# Mutating a minibinder against a HicB-like antitoxin

The target is a HicB-like antitoxin domain protein from Nitrobacteraceae.

Target sequence: MNLRELLSIPYLLEAEAVETEPGQWLVRLSYPELPGCISEGVVIEDALKELERRRIETIVGLVETGRAPPVPRKPLAAADPLWTANDLGLSGRVAPLLGCTPGQDA

Starting binder sequence: GEELFEKVRELAKEIIEDGSGRPVVVDIEVEDYEVYEKYKKIALEFVDAIMENADKITASSVKIRLRAR

The two are predicted to dock like this:
């Protein structure tokens, strides 16, 4: 399975609104099938961006060390994980593992 | 896809009206990839709606789980 496919795996998303103190709520997001992939905050969009950053960094980190992430379901064929990585500022981490030429994404 | 979107909205309304005080968990499973990506955004909108109505909710947490089959 190539990196594009690994970045397209649809992990179980848990989104939780938690009252941390009376009248004070935050969102907690996680992919429980990918250990350590969690985020939290009061701005849901920022928490989602951080969660997606952690997912990509975790998968890339495993690939860099010759390991594979869990594959609980087959990759989503219509996903655009390279666009997502670029949007999150991670193209420098992802592009070398896809065989991109130097200077295209630098 | 739109039928499931409406079901999520109805569940949010029921949770807001529930007075039990217990943590609430909503599980959503989808078979269609296109629906999964759209419902990820919807799940977050659901959680946002819960947080906006926190003064009306007795539950200490509300969780939604979204997965593809």
């Amino acid at each position: 399975m190539n990196l594009r496919e690994l970045l397209s795996i649809p992990y179980l998303l848990e989104a939780e609104a938690v009252e941390t103190e009376p009248g004070q709520w935050l969102v907690r997001l996680s992919y429980p099938e990918l250990p350590g992939c969690i985020s939290e905050g009061v701005v849901i969009e920022d928490a989602l961006k951080e969660l997606e950053r952690r997912r990509i960094e975790t998968i890339v980190g495993l690939v860099e060390t010759g390991r594979a992430p869990p594959v609980p379901r087959k990759p989503l064929a219509a996903a655009d994980p390279l666009w997502t990585a670029n949007d999150l500022g991670l193209s420098g981490r992802v592009a070398p593992l896809l065989g991109c030429t130097p200077g295209q994404d630098a | 896809g739109e039928e499931l979107f409406e079901k999520v909205r109805e569940l949010a309304k029921e949770i807001i009206e529930d007075g039990s005080g217990r943590p609430v968990v909503v599980d959503i499973e989808v078979e269609d990839y296109e629906v999964y990506e759209k419902y990820k955004k919807i799940a977050l909108e659901f959680v946002d709606a819960i947080m906006e109505n926190a003064d009306k909710i007795t539950a200490s947490s509300v969780k939604i789980r979204l997965r593809a089959r």

All structures and outcomes here are computed predictions, and none has been tested by experiment.

## 1. Y36->Q/E37->K/K63->R

In the starting design, our first reference, Y36 rests against target P10 and L76 and hydrogen-bonds to the Y11 backbone. Binder K63 forms a salt bridge with target E14, while E37 has no regular partner. How does affinity respond to mutating all three?

Predicted affinity falls, so the reference stays. The variant cannot be placed reliably on the target, but losing the tyrosine's ring is a plausible cause.

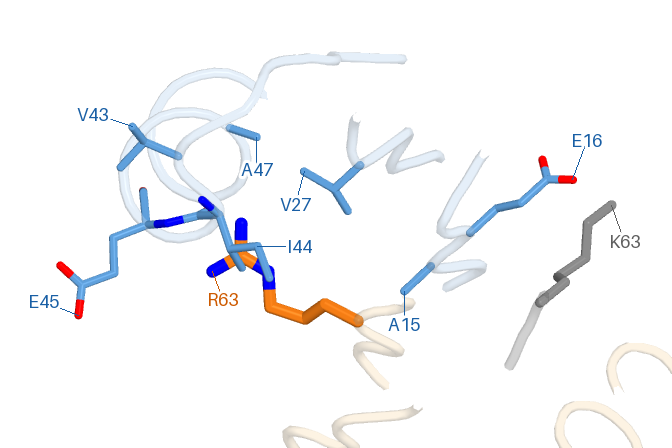
K63->R laid onto the reference pose near target A15, E16 and I44, with the old side chain gray, the new one orange and the target blue. These views use one predicted model apiece and draw its polar contacts as dashes; the text goes by what most predictions agree on, which may be fewer bonds.

## 2. Y36->M/I50->V

Both positions lie on the binder's second helix, where Y36 meets target P10, Y11 and L76, and I50 grazes target A17 and W25. Should these mutations go forward?

No; they are predicted to undermine binding, and the bound position is uncertain. Methionine is hydrophobic, but it cannot donate a hydrogen bond as tyrosine's hydroxyl can, which may matter here.

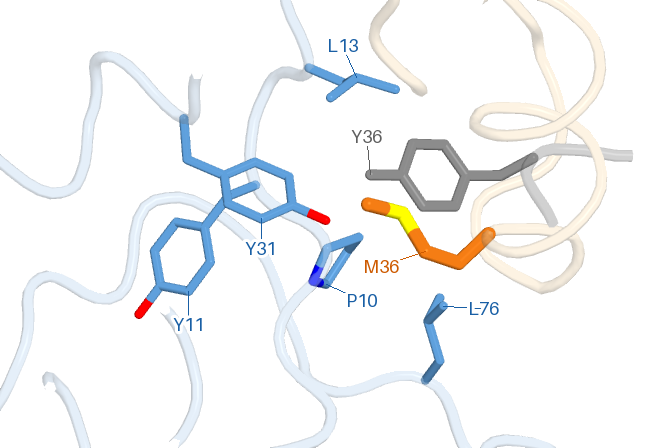
Y36->M beside target P10, Y11 and L76.

## 3. V47->W/I64->E

Binder V47 sits against target A15, A17 and V27. I64, on the binder's second strand, packs against A15 and pairs with its backbone. Do these mutations leave binding intact?

No, predicted binding suffers, and no dependable complex emerges. Tryptophan may be too bulky, and glutamate may put a charge against a nonpolar surface.

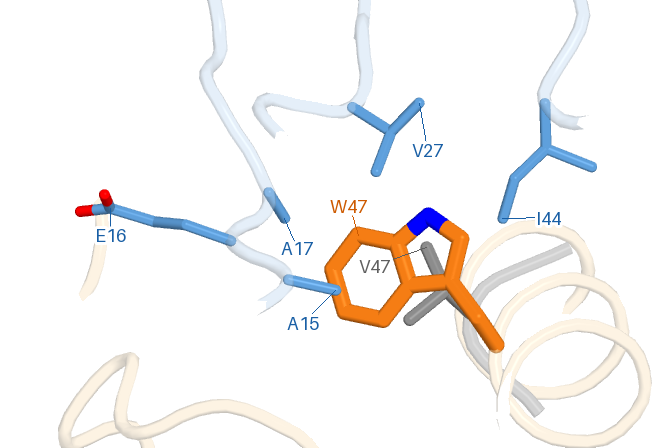
V47->W among target A15, A17 and V27.

## 4. K63->H/L66->I

Binder K63 pairs with target E14 and leans on E16, while binder L66 makes a backbone hydrogen bond with target L13. Would replacing them compromise the binder's hold?

Probably, according to the prediction. The new contacts are unclear, but histidine, being shorter and mostly neutral, is likely a poorer partner for glutamate.

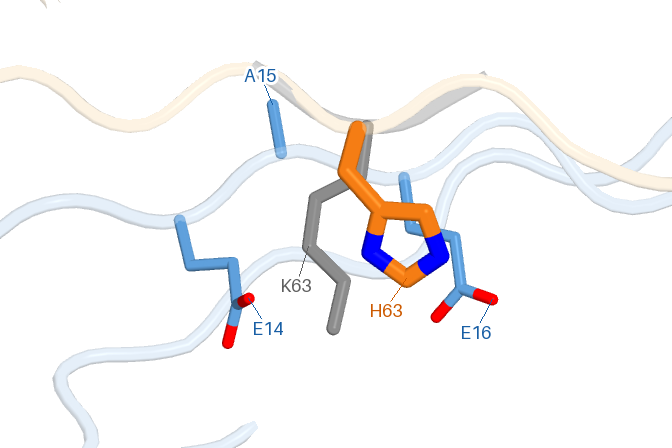
K63->H beside target E14, A15 and E16.

## 5. A59->L/V62->W/R65->N

In the binder, A59 brushes target W25, V62 pairs with the backbone of target A17, and R65 forms a salt bridge with target E14. What happens to affinity?

Predicted affinity drops, with no trustworthy bound arrangement. Crowding near target W25 and loss of the arginine's charge are both possible reasons.

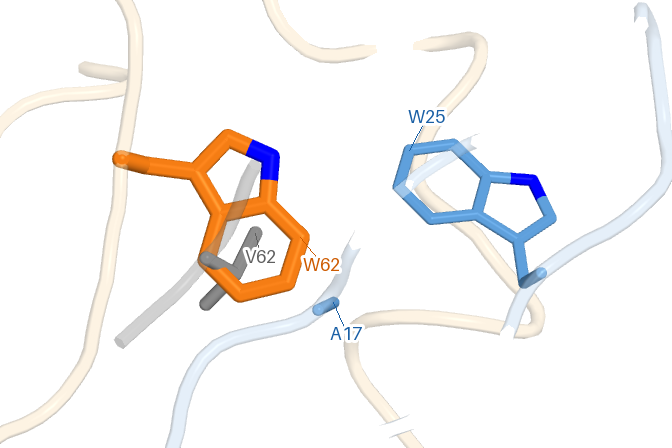
V62->W near target A17 and W25.

## 6. Y33->E/A54->S

Binder Y33 lies across target L76, A78 and A79, hydrogen-bonding to the A78 backbone. Binder A54 touches target W25. Is this pair worth keeping?

It is optional; predicted binding is about the same, and the reference stays. Binder E33 still touches target L76 and gains a salt bridge to K74, perhaps offsetting the lost ring. Binder S54 keeps the W25 contact and I57 joins it, while I64 stops packing against target A15.

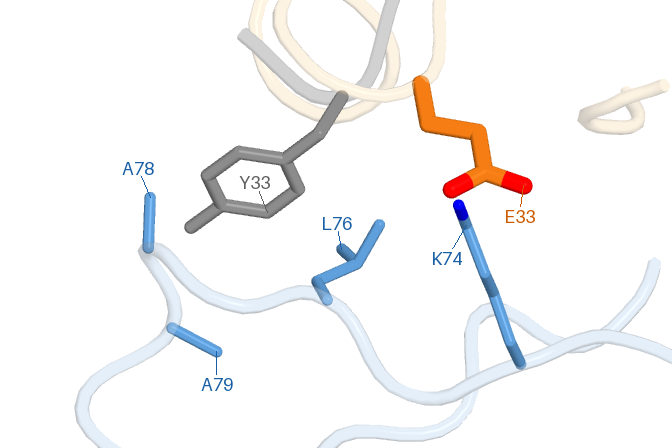
Y33->E with target K74, L76, A78 and A79.

## 7. R9->K/K63->R/I64->L

Binder R9 makes no lasting target contact, whereas K63 and I64 engage the target strand from E14 to E16. Does binding survive these conservative mutations unharmed?

No, it is predicted to weaken. There is no reliable pose to explain why, though the paired strands may be sensitive to side-chain shape even when charge and hydrophobicity are preserved.

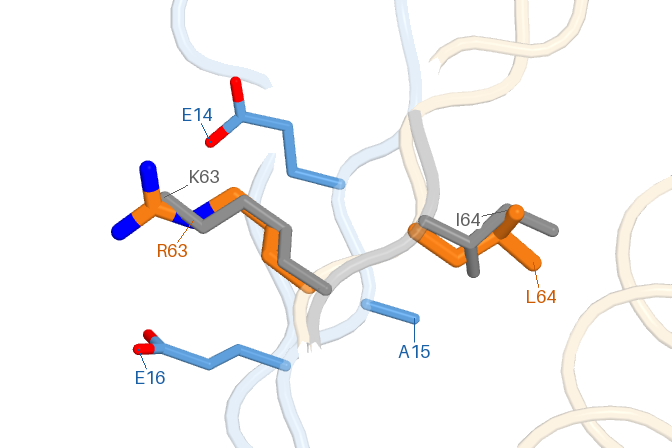
K63->R/I64->L opposite target E14, A15 and E16.

## 8. Y36->M/K40->M

Binder Y36 meets target P10, Y11 and L76, and K40, one helical turn along, touches target L13 and L48. Would two methionines loosen the hold?

Yes, a weaker hold is expected, and the placement is uncertain. Every replacement of Y36 so far accompanies a loss, which points to the tyrosine, although it is never changed alone.

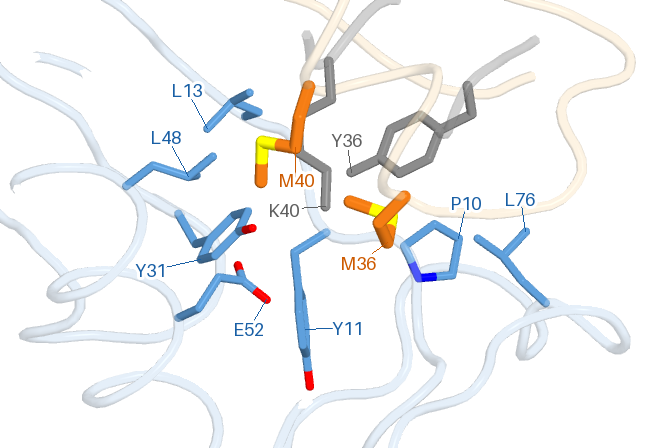
Y36->M/K40->M laid onto the reference pose near target P10, Y11, L13 and L48.

## 9. V47->I/A49->I/I57->V

Binder V47 faces target A15, A17 and V27, while A49 and I57 have no consistent partners. How does affinity change?

Predicted affinity rises, and this variant becomes the reference. Binder I47 keeps valine's contacts and also reaches target E16, suggesting that an extra carbon fills the patch better. I49 and V57 gain no regular contacts but could help indirectly. The improvement comes despite binder S60 losing its backbone hydrogen bond with target E19.

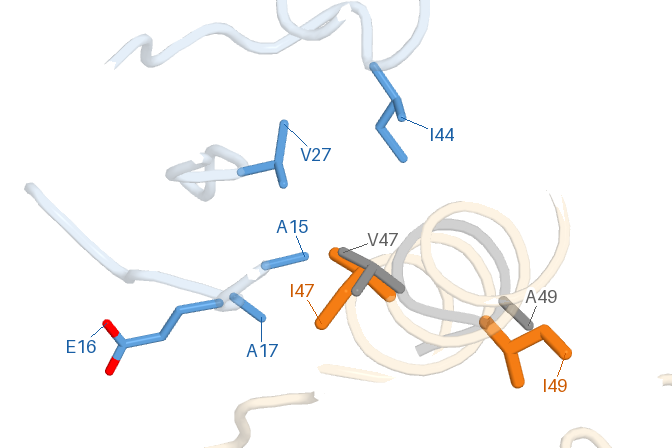
V47->I/A49->I with target A15, E16, A17 and V27.

## 10. D48->S/K63->R/R65->V

Binder D48 rests on target I44, and K63 and R65 both form salt bridges with target E14. Should these mutations be carried forward?

No; they reduce predicted binding. In the binder, S48 only skims target I44, R63 touches target E16, and V65 lies against target L12 and E14. Both salt bridges are gone, which is the likeliest cost. Binder R67 also loses touch with target R73.

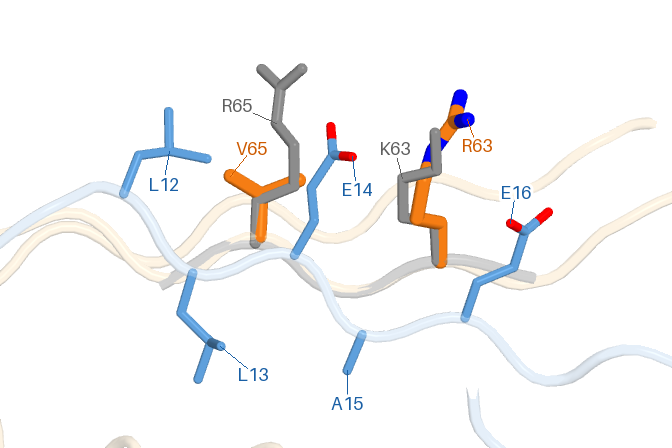
K63->R/R65->V along target L12 through E16.

## 11. Y33->E/S60->P

Binder Y33 covers target L76, A78 and A79, while the binder's loop residue S60 now lacks a regular partner. Do these mutations leave binding intact?

Yes, and predicted binding improves, making this the reference. P60 restores the backbone hydrogen bond with target E19, and E33 retains only target L76. Elsewhere, binder Y36, I47 and I50 gain packing against target L76, I44 and A17, respectively, while binder D48, K63 and R67 lose some.

Proline may stiffen the loop in a shape suited to strand pairing. Y33->E is part of a neutral pair in trial 6, which hints that proline helps but does not prove it.

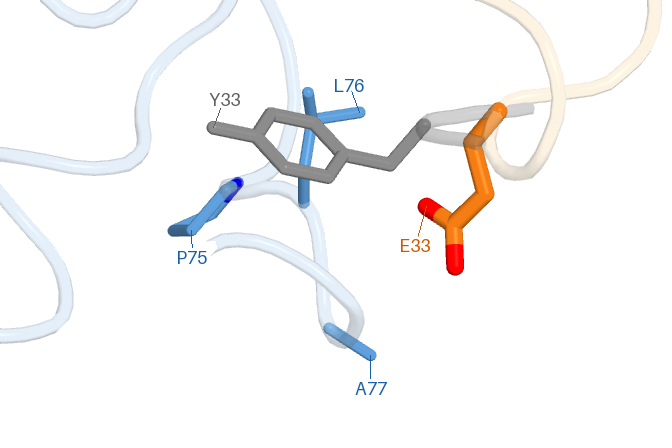
Y33->E near target P75, L76 and A77, with the old binder laid onto the new pose.

## 12. I47->V/V57->A/A68->G

Binder I47 spans target A15, E16, A17, V27 and I44. V57 now touches target W25, and A68 meets target P10. Would trimming all three compromise the hold?

Yes, severely, the prediction suggests, and no convincing complex forms. Valine at binder position 47 supports an interface in the starting design, so the damage may reflect several packing losses together, plus glycine's flexibility in a strand.

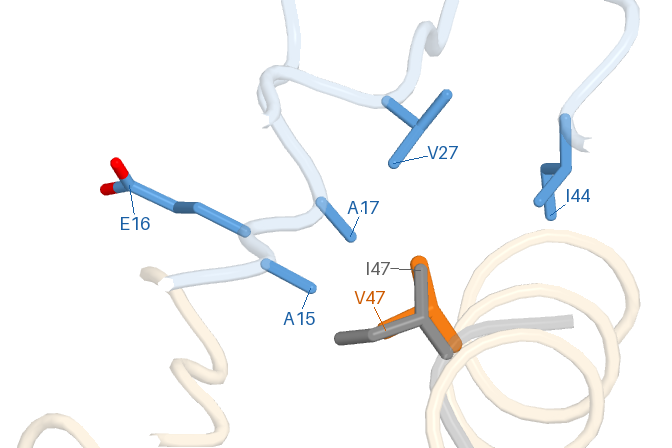
I47->V among target A15, A17, V27 and I44.

## 13. V57->L/R69->Y

Binder V57 sits against target W25, and the binder's terminal R69 grazes target R73. Which way does affinity move?

Predicted affinity falls. L57 still touches W25, and Y69 finds no lasting partner. Binder I50 loses target A17, while binder R67 regains target R73. These small shifts do not clearly explain the result.

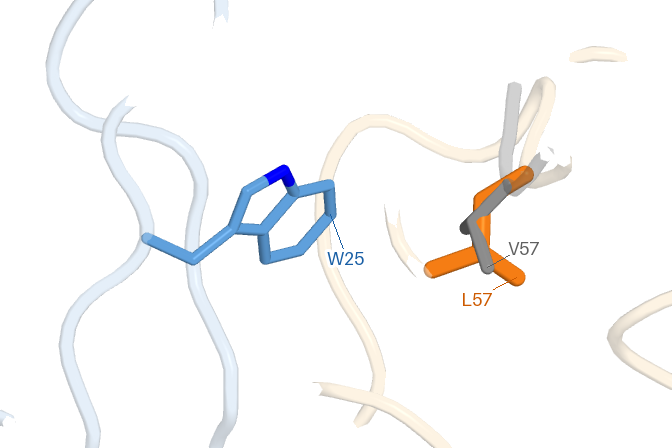
V57->L beside target W25.

## 14. I47->N/A54->Y/L66->I

Binder I47 occupies the hydrophobic patch around target A17, A54 touches target W25, and L66 pairs with the backbone of target L13. Do these mutations belong in the design?

No; predicted binding is far worse. N47 hydrogen-bonds to the target A17 backbone and touches I44, but gives up the packing against A15, E16, A17 and V27. That bond probably cannot repay the cost of burying a polar group. Y54 meets target G23 and W25, and I66 adds packing against L13. Binder Y36 also cedes target P10 and Y11 to binder V35 and Y39, suggesting a displaced helix.

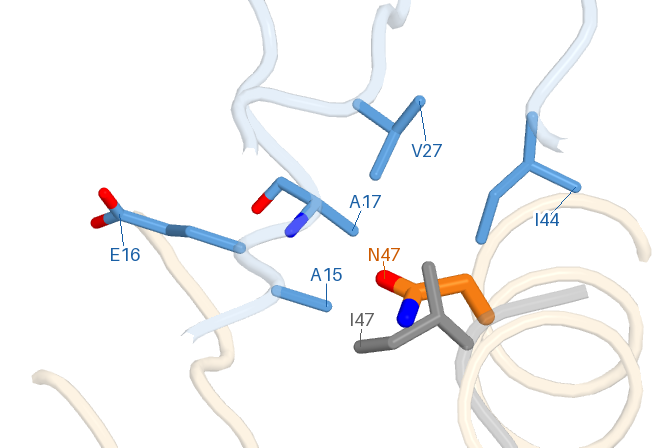
I47->N with target A15, A17, V27 and I44.

## 15. P60->F/V62->Y

Binder P60 and V62 make backbone hydrogen bonds with target E19 and A17, respectively. Does binding stay intact with aromatic residues here?

No, it is predicted to weaken sharply, leaving the pose unresolved. Large rings may obstruct strand pairing, and removing proline may slacken the loop.

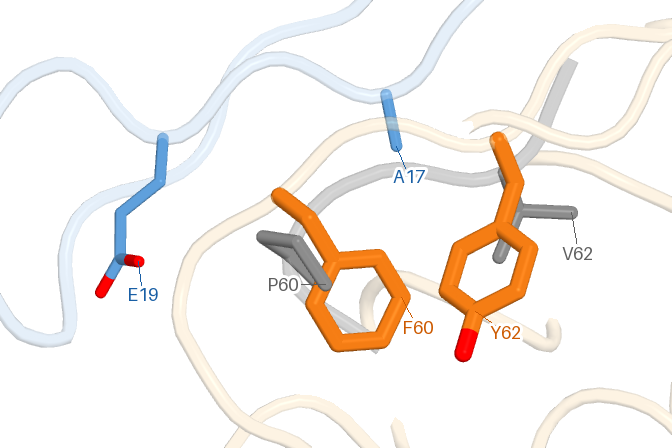
P60->F/V62->Y opposite target A17 and E19.

## 16. G21->K/K40->V

Binder G21 lies in a loop without regular target contact. K40 touches target L13 and now hydrogen-bonds to target Y31. Would these mutations compromise the hold?

Unlikely; the modelled hold tightens, and the variant becomes the reference. K21 finds no partner, V40 only brushes L13, and binder E33 loses target L76, so the contacts do not explain the gain. Removing lysine from beside a hydrophobic surface might spare the cost of stripping water from its charge.

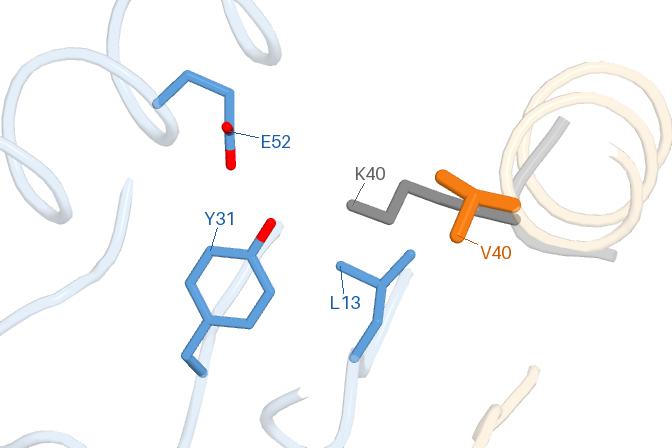
K40->V near target L13, Y31 and E52.

## 17. V35->E/A54->S

Binder V35 has no consistent target contact, and A54 rests on target W25. What becomes of affinity?

Predicted affinity holds about steady, and the reference stays. E35 remains unengaged and S54 still touches W25, probably because serine is nearly as small as alanine.

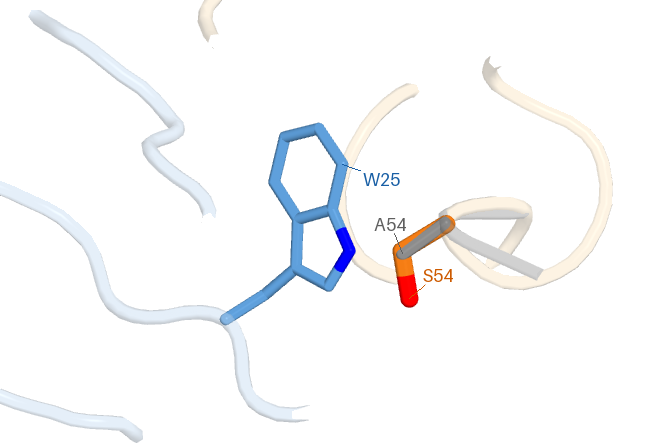
A54->S beside target W25.

## 18. M51->R/S61->M

Binder M51 lies across target A17, W25, L26 and V27, while S61 touches target E16 and V18. Should this pair go forward?

It is optional; predicted binding barely changes, and the reference is retained. R51 keeps target W25, L26 and V27, perhaps because arginine's hydrocarbon stem can stand in for methionine, and M61 keeps target E16. Other changes may cancel out: binder E33, for example, gains a hydrogen bond to the target A77 backbone as binder Y36 loses its bond to target Y11.

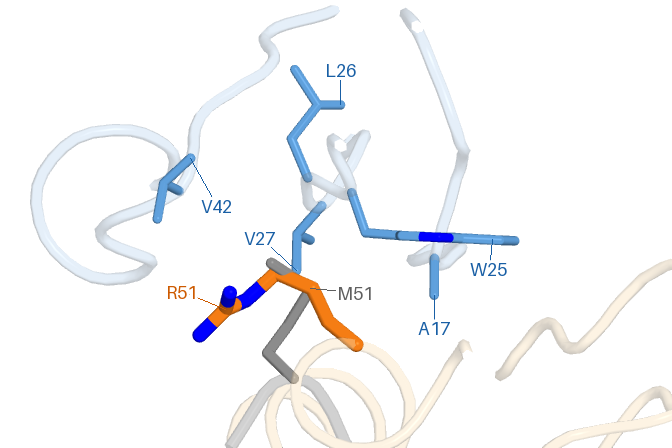
M51->R among target A17, W25, L26 and V27.

## What this target wants

The best design comes from trial 16. It carries G21->K/Y33->E/K40->V/V47->I/A49->I/I57->V/S60->P, has a confidently modelled interface, and is predicted to bind far better than the start.

Final sequence: GEELFEKVRELAKEIIEDGSKRPVVVDIEVEDEEVYEKYVKIALEFIDIIMENADKVTAPSVKIRLRAR

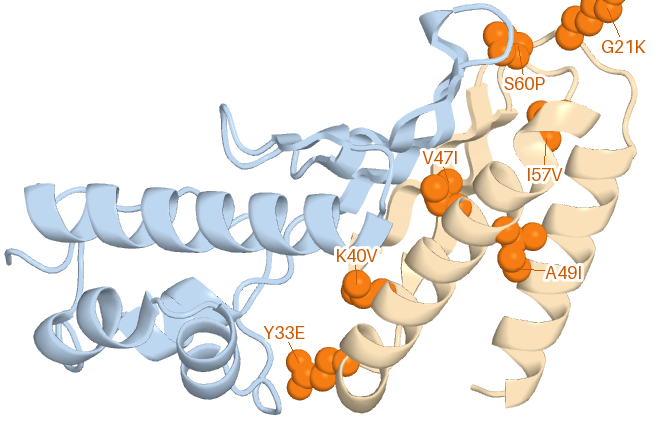
The final complex, with the target pale blue, the binder pale orange and the side chains that differ from the start as orange spheres.

The predictions favor a binder that pairs with the target's exposed strand. Binder P60, V62, I64 and L66 make backbone hydrogen bonds with target E19, A17, A15 and L13, respectively. Proline appears to suit the loop entering this strand, and the positive K63 and R65 complement target E14.

They also favor a helix that covers the neighboring hydrophobic surface. In the binder, this means isoleucine at 47 against target A15, A17 and V27, leucine at 44 against target I44 and L48, and tyrosine at 36 to pack on target P10 and bond to the Y11 backbone. Near target W25, binder position 51 accepts a long methionine or arginine, and 54 a small alanine or serine. Neither Y33 nor K40 of the starting binder appears necessary.

Because mutations come in groups, individual blame is tentative. Still, the predictions argue against replacing binder Y36, putting tryptophan or asparagine at 47, adding aromatic rings at 60 or 62, trimming several packing residues at once, or giving up K63, even for arginine.